Side-chain swaps in a nanobody designed against single-stranded DNA-binding protein

The starting design was a 125-residue nanobody (VHH) that had no reliably predicted position on its target, single-stranded DNA-binding protein. All structures and effects on binding were computed by a predictive model, and none was measured.

Target sequence: MIKLEIVGNLGADAEIKDYNGNKFVSFRVAHSEKWVDRQTGAITTQTIWVSCSLNGDGKGLTEYLKKGTKVFLRGTPNFVTYSSPTTHKIETGVNLFVKEIELCGGRQEQSQNNNDEVKGHPELNGVKPL

Starting design: DVQLVESGGGLVQPGGSLRLSCAASGRISSNSQMGWFRQAPGKEREFVVAIDRDGTTYDAVSLEGRFTISRDNAKNTVYLQINSLRPEDTAVYYCASRREYYDGGSLFPADYDYWGQGTLVTVSS

Folding the sequences together gives this model.
Amino acid sequence: MIKLEIVGNLGADAEIKDYNGNKFVSFRVAHSEKWVDRQTGAITTQTIWVSCSLNGDGKGLTEYLKKGTKVFLRGTPNFVTYSSPTTHKIETGVNLFVKEIELCGGRQEQSQNNNDEVKGHPELNGVKPL
Amino acid sequence: DVQLVESGGGLVQPGGSLRLSCAASGRISSNSQMGWFRQAPGKEREFVVAIDRDGTTYDAVSLEGRFTISRDNAKNTVYLQINSLRPEDTAVYYCASRREYYDGGSLFPADYDYWGQGTLVTVSS
């Protein structure tokens, strides 16, 4: 068994797609790291994009998978190597069949179930118009 | 909204060359990435080549540079030049378009939004 884990941010809103009659949620996640090159002292940033597929229609999760959302993902990786004649580099594309997903960090609560009592709002200082 | 139509498939001899065309019937956005994929009988659809809006190309290493993508934005058309054809290149070839993208090239069918119906290339043995 080989698993891949990534923490990263969505590059665009997730979409529900159909492939061979099977629905899945499709999105791409970026993870970036910085380090200092020991020989030069330069700061280097590396960004890795992972193509993600979550089987099914997301069970309501898809509406929260918006551009910039930070997620933890775990799943089964698939790799493809490619070359660019323009850049002369051999690169690896990564696809992740997502089995576990968690939203990281807070999202702004705008639930319809919240009764927004305005107590303590700085501008209003919270008295609803009585 | 984009429709893609492939043409140029057919029967060719080993060692030969073939050029496939993919005409878009709708407007391809300036952010579109275009790609060619193929599916041999009993196999999964696999990546062949892709081209970004700026002309940067990506090709599968296993195909040994025998496949070249090019793009004519004035005609809203992409091409696939296939050289040194081998019997294992026999497949249905698909053109695909990925709407607005924000990253590097994509190699996976699931990332593409529009697909043509395919054109069959048969290499006789």

Residues are numbered sequentially along each chain, without an antibody numbering scheme. Every swap was made in the binder, on the best design so far.

The first design combined R98E and F108M in CDR3, where neither original residue had contacts that could be assigned. Predicted affinity fell. The binder's placement remained uncertain, leaving no structural explanation, and the starting design was retained.

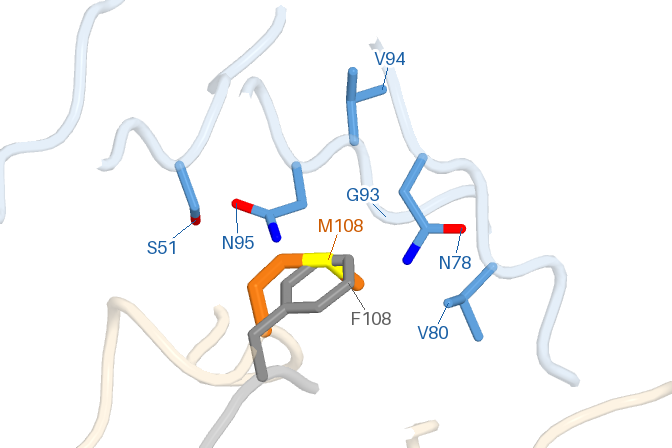
F108M with target S51, N78, V80 and N95, showing the old side chain in gray, the new one in orange and target residues in blue. In every panel, a dashed line is a polar contact in that particular model; the text goes by what most predictions agree on, which may be fewer bonds.

D111H replaced a CDR3 aspartate that likewise had no defined partners. Predicted affinity rose sharply, and this became the best design so far. The binder now adopted a definite pose, with H111 lying against target strand residues S26, R28 and S51. It hydrogen-bonded to the backbone of target C52 and made a backbone hydrogen bond to target K17. The imidazole ring probably suited this site by offering both a flat packing surface and polar nitrogens.

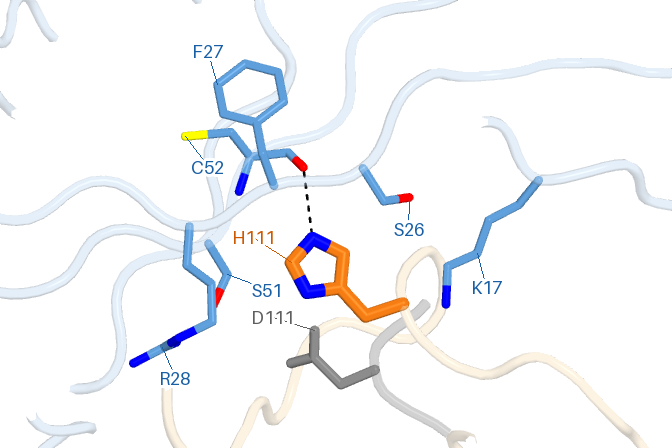
D111H with target K17, S26, R28, S51 and C52.

G105V and A110P were made together in CDR3. G105 had a backbone hydrogen bond to target R28, while A110 rested on target F24 and had a backbone hydrogen bond to S26. The pair came out ahead in the prediction and was carried forward. P110 kept the alanine's contacts and added target Y19 and S53, whereas V105 only grazed R28. Binder Y58 and P109 gained contacts with target S84 and Y19, respectively, and binder S106 lost its hydrogen bond to target S51. Proline may have stiffened the loop while filling space beside the aromatic rings, although neither swap was tested alone.

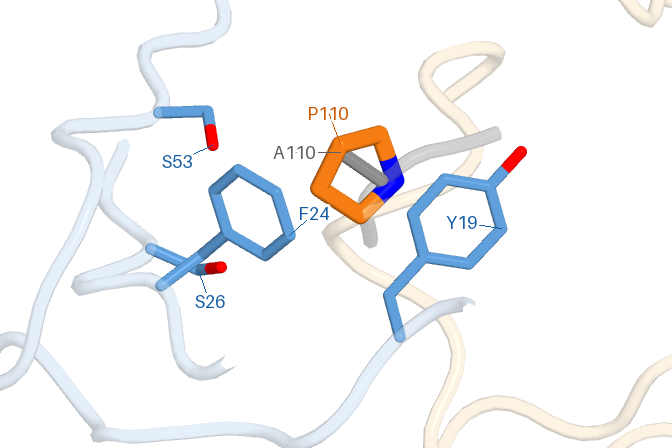
A110P with target Y19, F24, S26 and S53.

D103F changed a CDR3 aspartate that sat against target G11, A12 and R28, with a backbone hydrogen bond to R28. Predicted affinity decreased greatly, and the swap was dropped. The phenylalanine lay against target V127 instead, while binder H111 lost its packing with target R28 and binder V61 with target S83. A large nonpolar ring apparently could not stand in for a small acidic group beside the arginine.

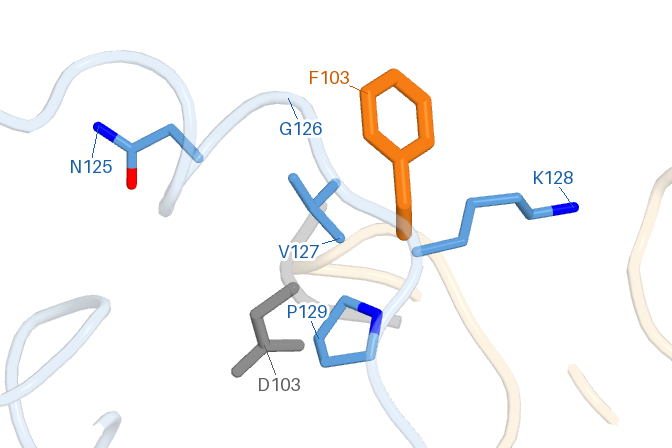
D103F with target N125 through P129, the old binder overlaid on the new pose.

The next design carried V105F and L107F in CDR3. V105 had brushed target R28, and L107 had rested on target V80 and Y82. Predicted affinity was essentially unchanged, so neither swap was kept. F107 had the same partners as the leucine, F105 made a backbone hydrogen bond to R28, and binder S106 regained its bond to target S51. The two positions seemed to accommodate aromatic bulk without net benefit.

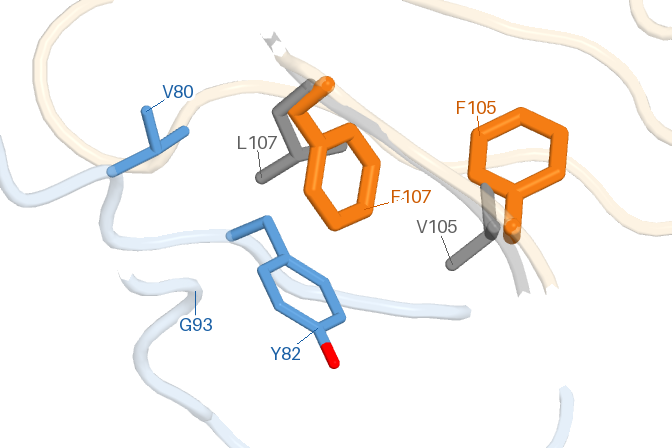
L107F and V105F with target V80, Y82 and G93.

H111D restored the original aspartate in place of the histidine that contacted target K17, S26, R28, S51 and C52. This design was inferior by the score. D111 made only a hydrogen bond to target S51, and the pose shifted. Binder Y102 engaged target R28 and binder V105 reached target Y82, but binder D103 lost its packing with target G11 and A12 and its backbone bond to R28. The histidine, which was retained, thus appeared to hold the loop in register.

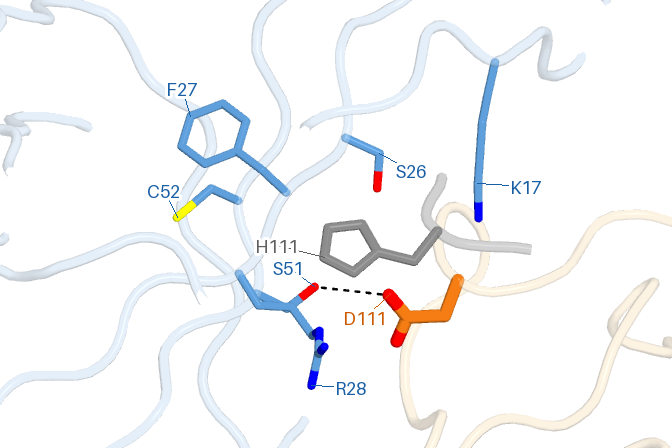
H111D with target K17, S26, R28, S51 and C52.

D54M in CDR2 was paired with R98I. D54 had no consistent partner, and R98 lay near target K17, another positive charge. The swaps were predicted to diminish binding and were discarded. M54 formed no lasting contact and I98 only skimmed K17, while binder D103 parted from target G11 and A12, and binder V61 from target S83. Any relief of charge repulsion was perhaps outweighed by disturbed loop packing.

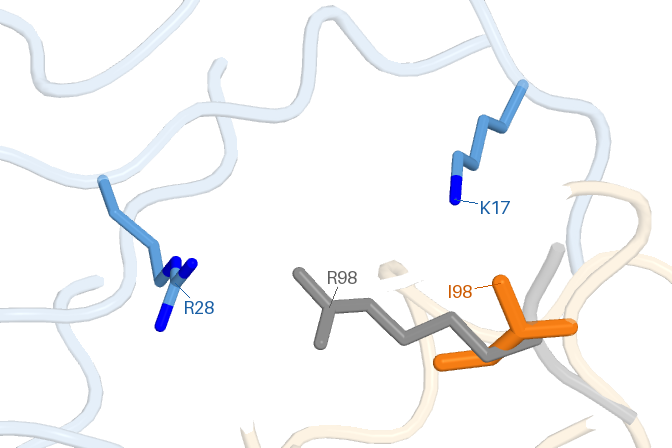
R98I with target K17 and R28.

Another design joined R53W, at a CDR2 position then lacking stable contacts, with H111D, which removed the ring lying against target S26, R28 and S51. It came out far behind in the prediction. W53 found no steady partner. In a shifted pose, D111 formed a salt bridge with target R28, a hydrogen bond to S51 and a backbone bond to K17, and other packing contacts were both gained and lost. Charge pairing seemed a poor substitute for the histidine's fit, although the tryptophan may have contributed to the loss.

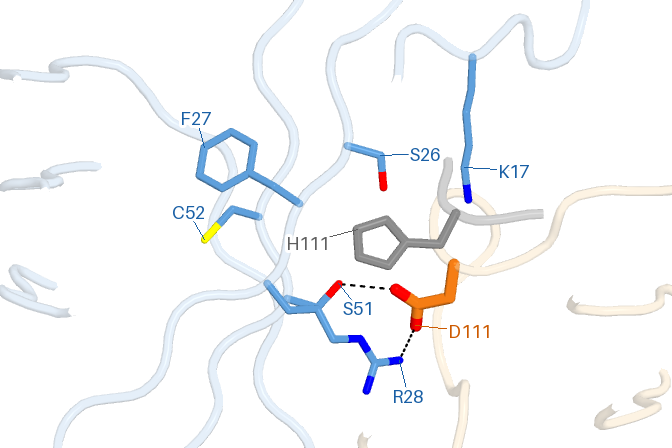
H111D with target K17, S26, F27, R28, S51 and C52.

F108Y and D113Y both altered CDR3. F108 had nestled among target S51, C52, S53, N95, L96 and F97, and D113 had formed a salt bridge with target K17 while lying near the like-charged E15. Predicted affinity fell steeply, and the binder could no longer be placed with confidence. Burying a hydroxyl in a close-fitting site, losing the salt bridge, or both could have been responsible.

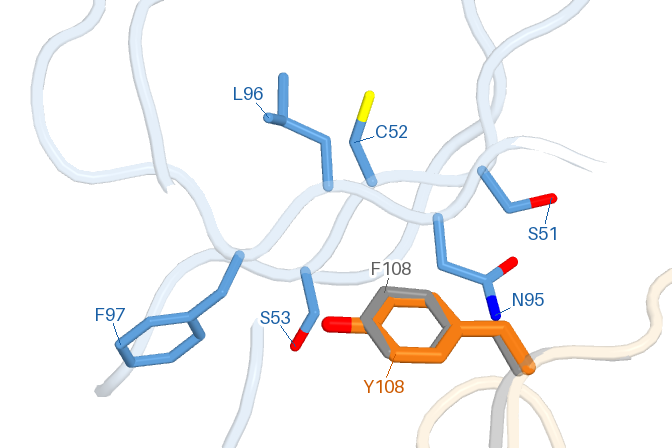
F108Y with target S51, C52, S53, N95, L96 and F97.

P109Y exchanged the CDR3 proline that leaned on target Y19. The design was far inferior by the score and had no dependable pose. Proline restricts the backbone, so the larger, more flexible tyrosine may have disrupted the loop shape that presented binder F108, P110 and H111.

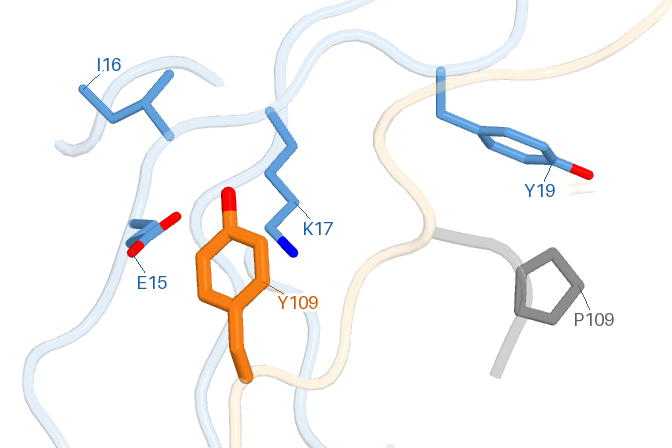
P109Y overlaid on the earlier design's pose, with target E15, I16, K17 and Y19.

D52Q lengthened and neutralized a CDR2 residue with no persistent target contact. Predicted affinity decreased. Q52 had no such contact either, but binder T57 lost its backbone hydrogen bond to target S84, and binder Y58 its packing there. This suggested that the aspartate helped indirectly, by shaping CDR2.

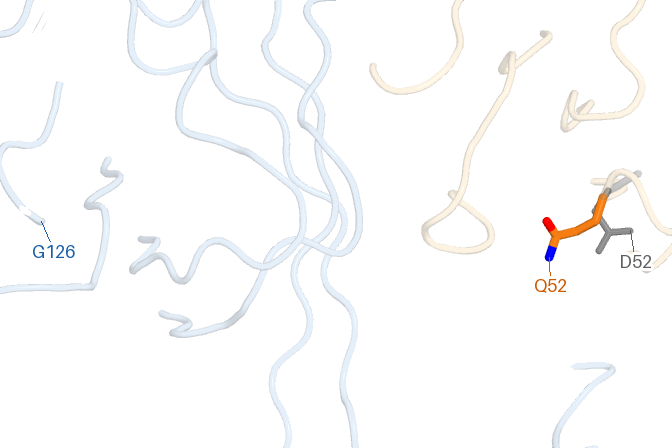
D52Q with target G126.

D54L and D103F were then combined. D54 had no regular partner, whereas D103 adjoined target G11, A12 and R28. The pair was predicted to diminish binding severely, and no reliable pose emerged. The result agreed with that of D103F alone, though an added cost from the leucine could not be excluded.

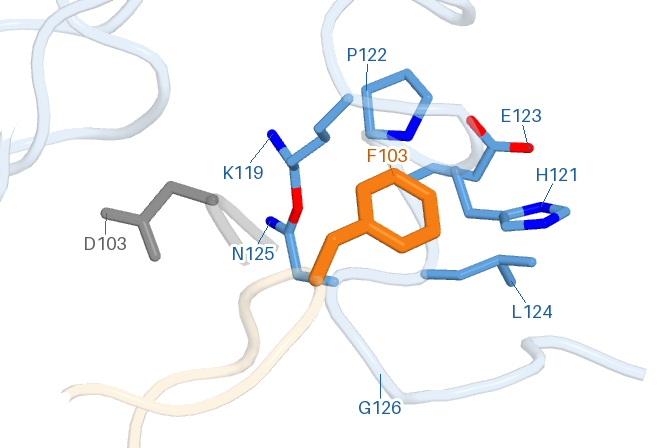
D103F overlaid on the earlier design's pose, with target K119 and H121 through G126.

D52S and the CDR3 swap Y101L replaced residues that did not steadily touch the target. The design came out behind in the prediction. S52 still lacked a partner, L101 made glancing contact with target A12, and binder V61 lost its packing with target S83. These small changes did not clearly explain the outcome.

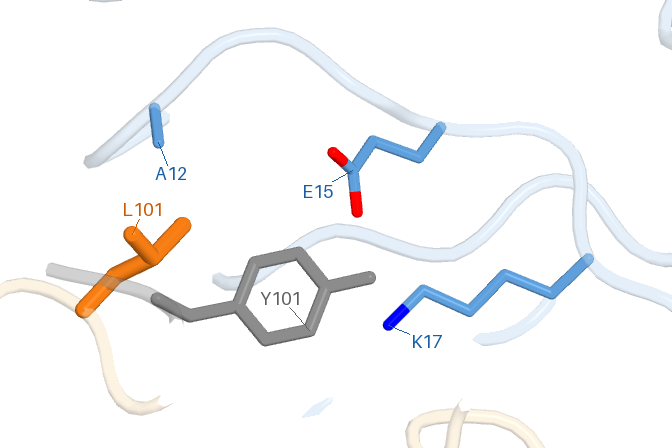
Y101L with target A12, E15 and K17.

Y101W placed a larger ring at the same noncontacting CDR3 position. Predicted affinity fell, leaving the design with D111H, G105V and A110P as the best so far. W101 did not settle on the target. Binder Y102 gained contact with target A12, but binder D103 lost G11 and A12, and binder V61 lost target S83. The original tyrosine may have helped to position its neighbors in the loop.

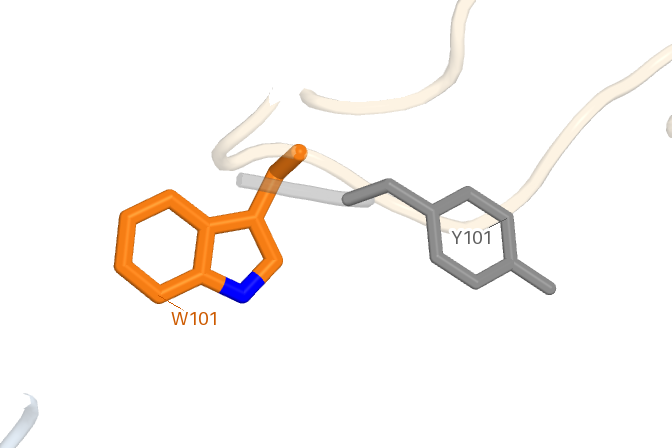
Y101W with the old binder overlaid on the new pose and no target residue near enough to draw.

T56D in CDR2 was accompanied by Y112F in CDR3. T56 had lightly touched target S84, T86 and T87, and Y112 had just reached target D18. The swaps were predicted to boost binding, and both were carried forward. D56 packed against target P85, while F112 remained in marginal contact with D18. Binder Y58 moved from target S84 to P85, binder V61 moved from target S83 to I90, and binder T57 lost its backbone bond to S84. A better fit around P85 was a plausible cause, but the swaps' effects were not separated.

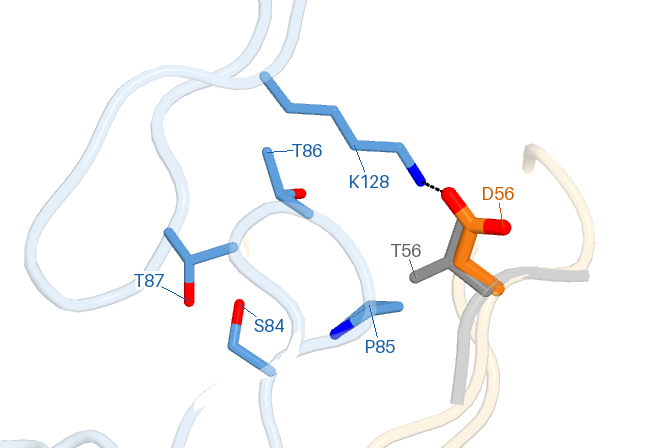
T56D with target S84, P85, T86, T87 and K128.

D59E in CDR2 and G104K in CDR3 followed. D59 had shared a backbone-to-backbone hydrogen bond with target S83, and G104 had grazed target R28 and P122. Predicted affinity decreased sharply. E59 preserved the backbone bond, but K104 had no stable partner. Binder D103 lost target G11, A12 and its backbone bond to R28, as binder Y102 met A12. A long, positive side chain near R28 may have displaced this part of the loop.

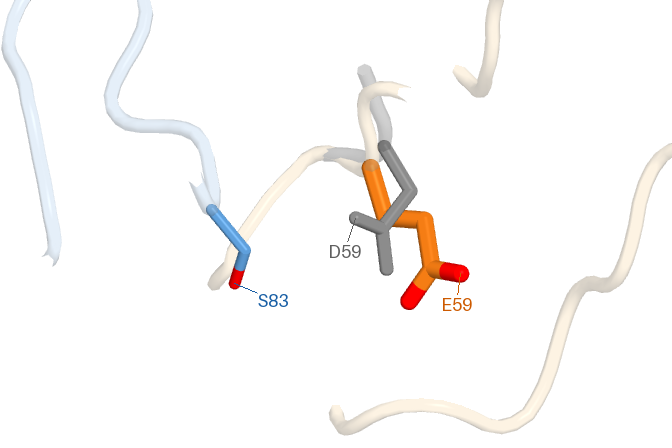
D59E with target S83.

T57V was tested with G104S. T57, in CDR2, had been in light contact with target S83 and P85, as had G104 with target R28 and P122. The design was inferior by the score. V57 touched the same residues, and S104 brushed target R28 and E123, but binder D103 again lost G11, A12 and its backbone bond to R28. This recurrence suggested that glycine's small size or flexibility mattered, although position 104 was never changed alone.

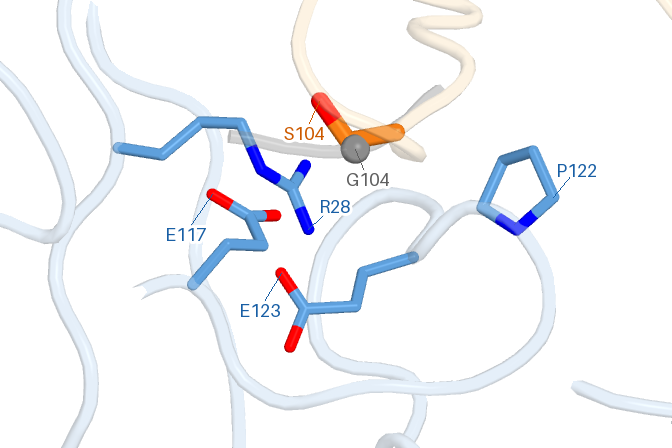
G104S with target R28, E117, P122 and E123.

R53A and Y58A shortened two CDR2 side chains. R53 by then lay against target H121, and Y58 against target Y82 and P85. The design came out far behind in the prediction, with no trustworthy placement. Alanine was probably too small to maintain this packing, though the loss could not be assigned to either swap.

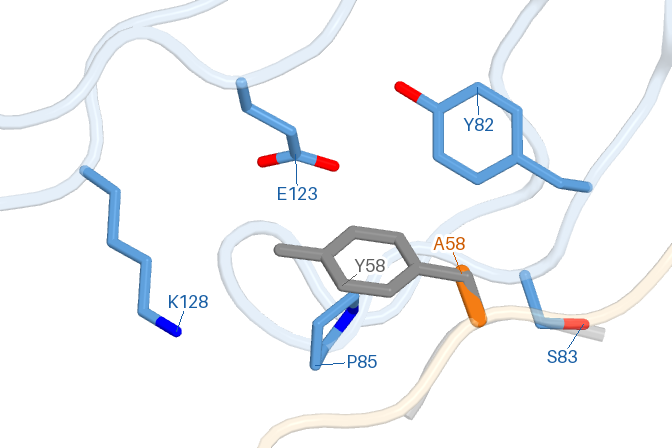
Y58A overlaid on the earlier design's pose, with target Y82, S83, P85, E123 and K128.

The best design overall carried T56D, G105V, A110P, D111H and Y112F. It had a confidently predicted interface and was far superior to the starting design by the score.

Final design: DVQLVESGGGLVQPGGSLRLSCAASGRISSNSQMGWFRQAPGKEREFVVAIDRDGDTYDAVSLEGRFTISRDNAKNTVYLQINSLRPEDTAVYYCASRREYYDGVSLFPPHFDYWGQGTLVTVSS

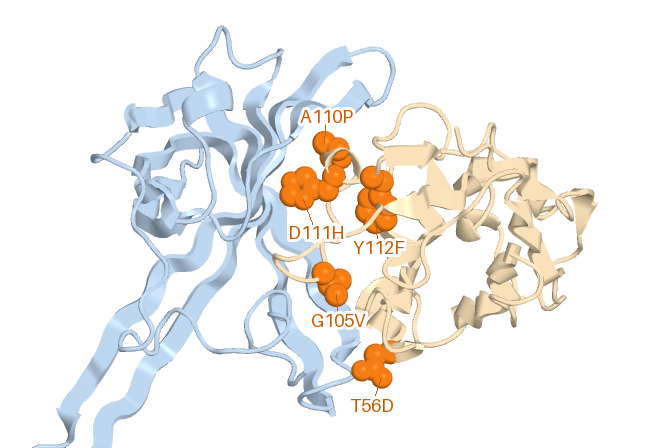
The final complex, with the target in pale blue, the binder in pale orange and side chains that differ from the start as orange spheres.

Against this target, the predictions favored a CDR3 fitted closely to the strands. The clearest preference was for histidine at binder position 111, packed against target S26, R28 and S51 and bonded to the C52 backbone. Beside it, the favored binder placed phenylalanine at 108 against target S51 to S53 and N95 to F97, and prolines at 109 and 110 against target Y19, the latter also reaching F24. It kept aspartate at 103 beside target R28 and glycine at 104, with salt bridges from binder R99 and D113 to target E15 and K17. A second patch covered target V80 to P85, using hydrophobic or aromatic side chains at binder F47, Y58, V61 and L107, packing from D56, and backbone hydrogen bonds from D59 and V61.

The predictions disfavored aspartate at binder position 111, phenylalanine at 103 and tyrosine at 109, as well as the tested replacements of D52 and Y101, despite their lack of steady contacts. With the lesser certainty of paired swaps, they also argued against adding a side chain at 104, replacing R98, F108 or D113, and trimming R53 and Y58.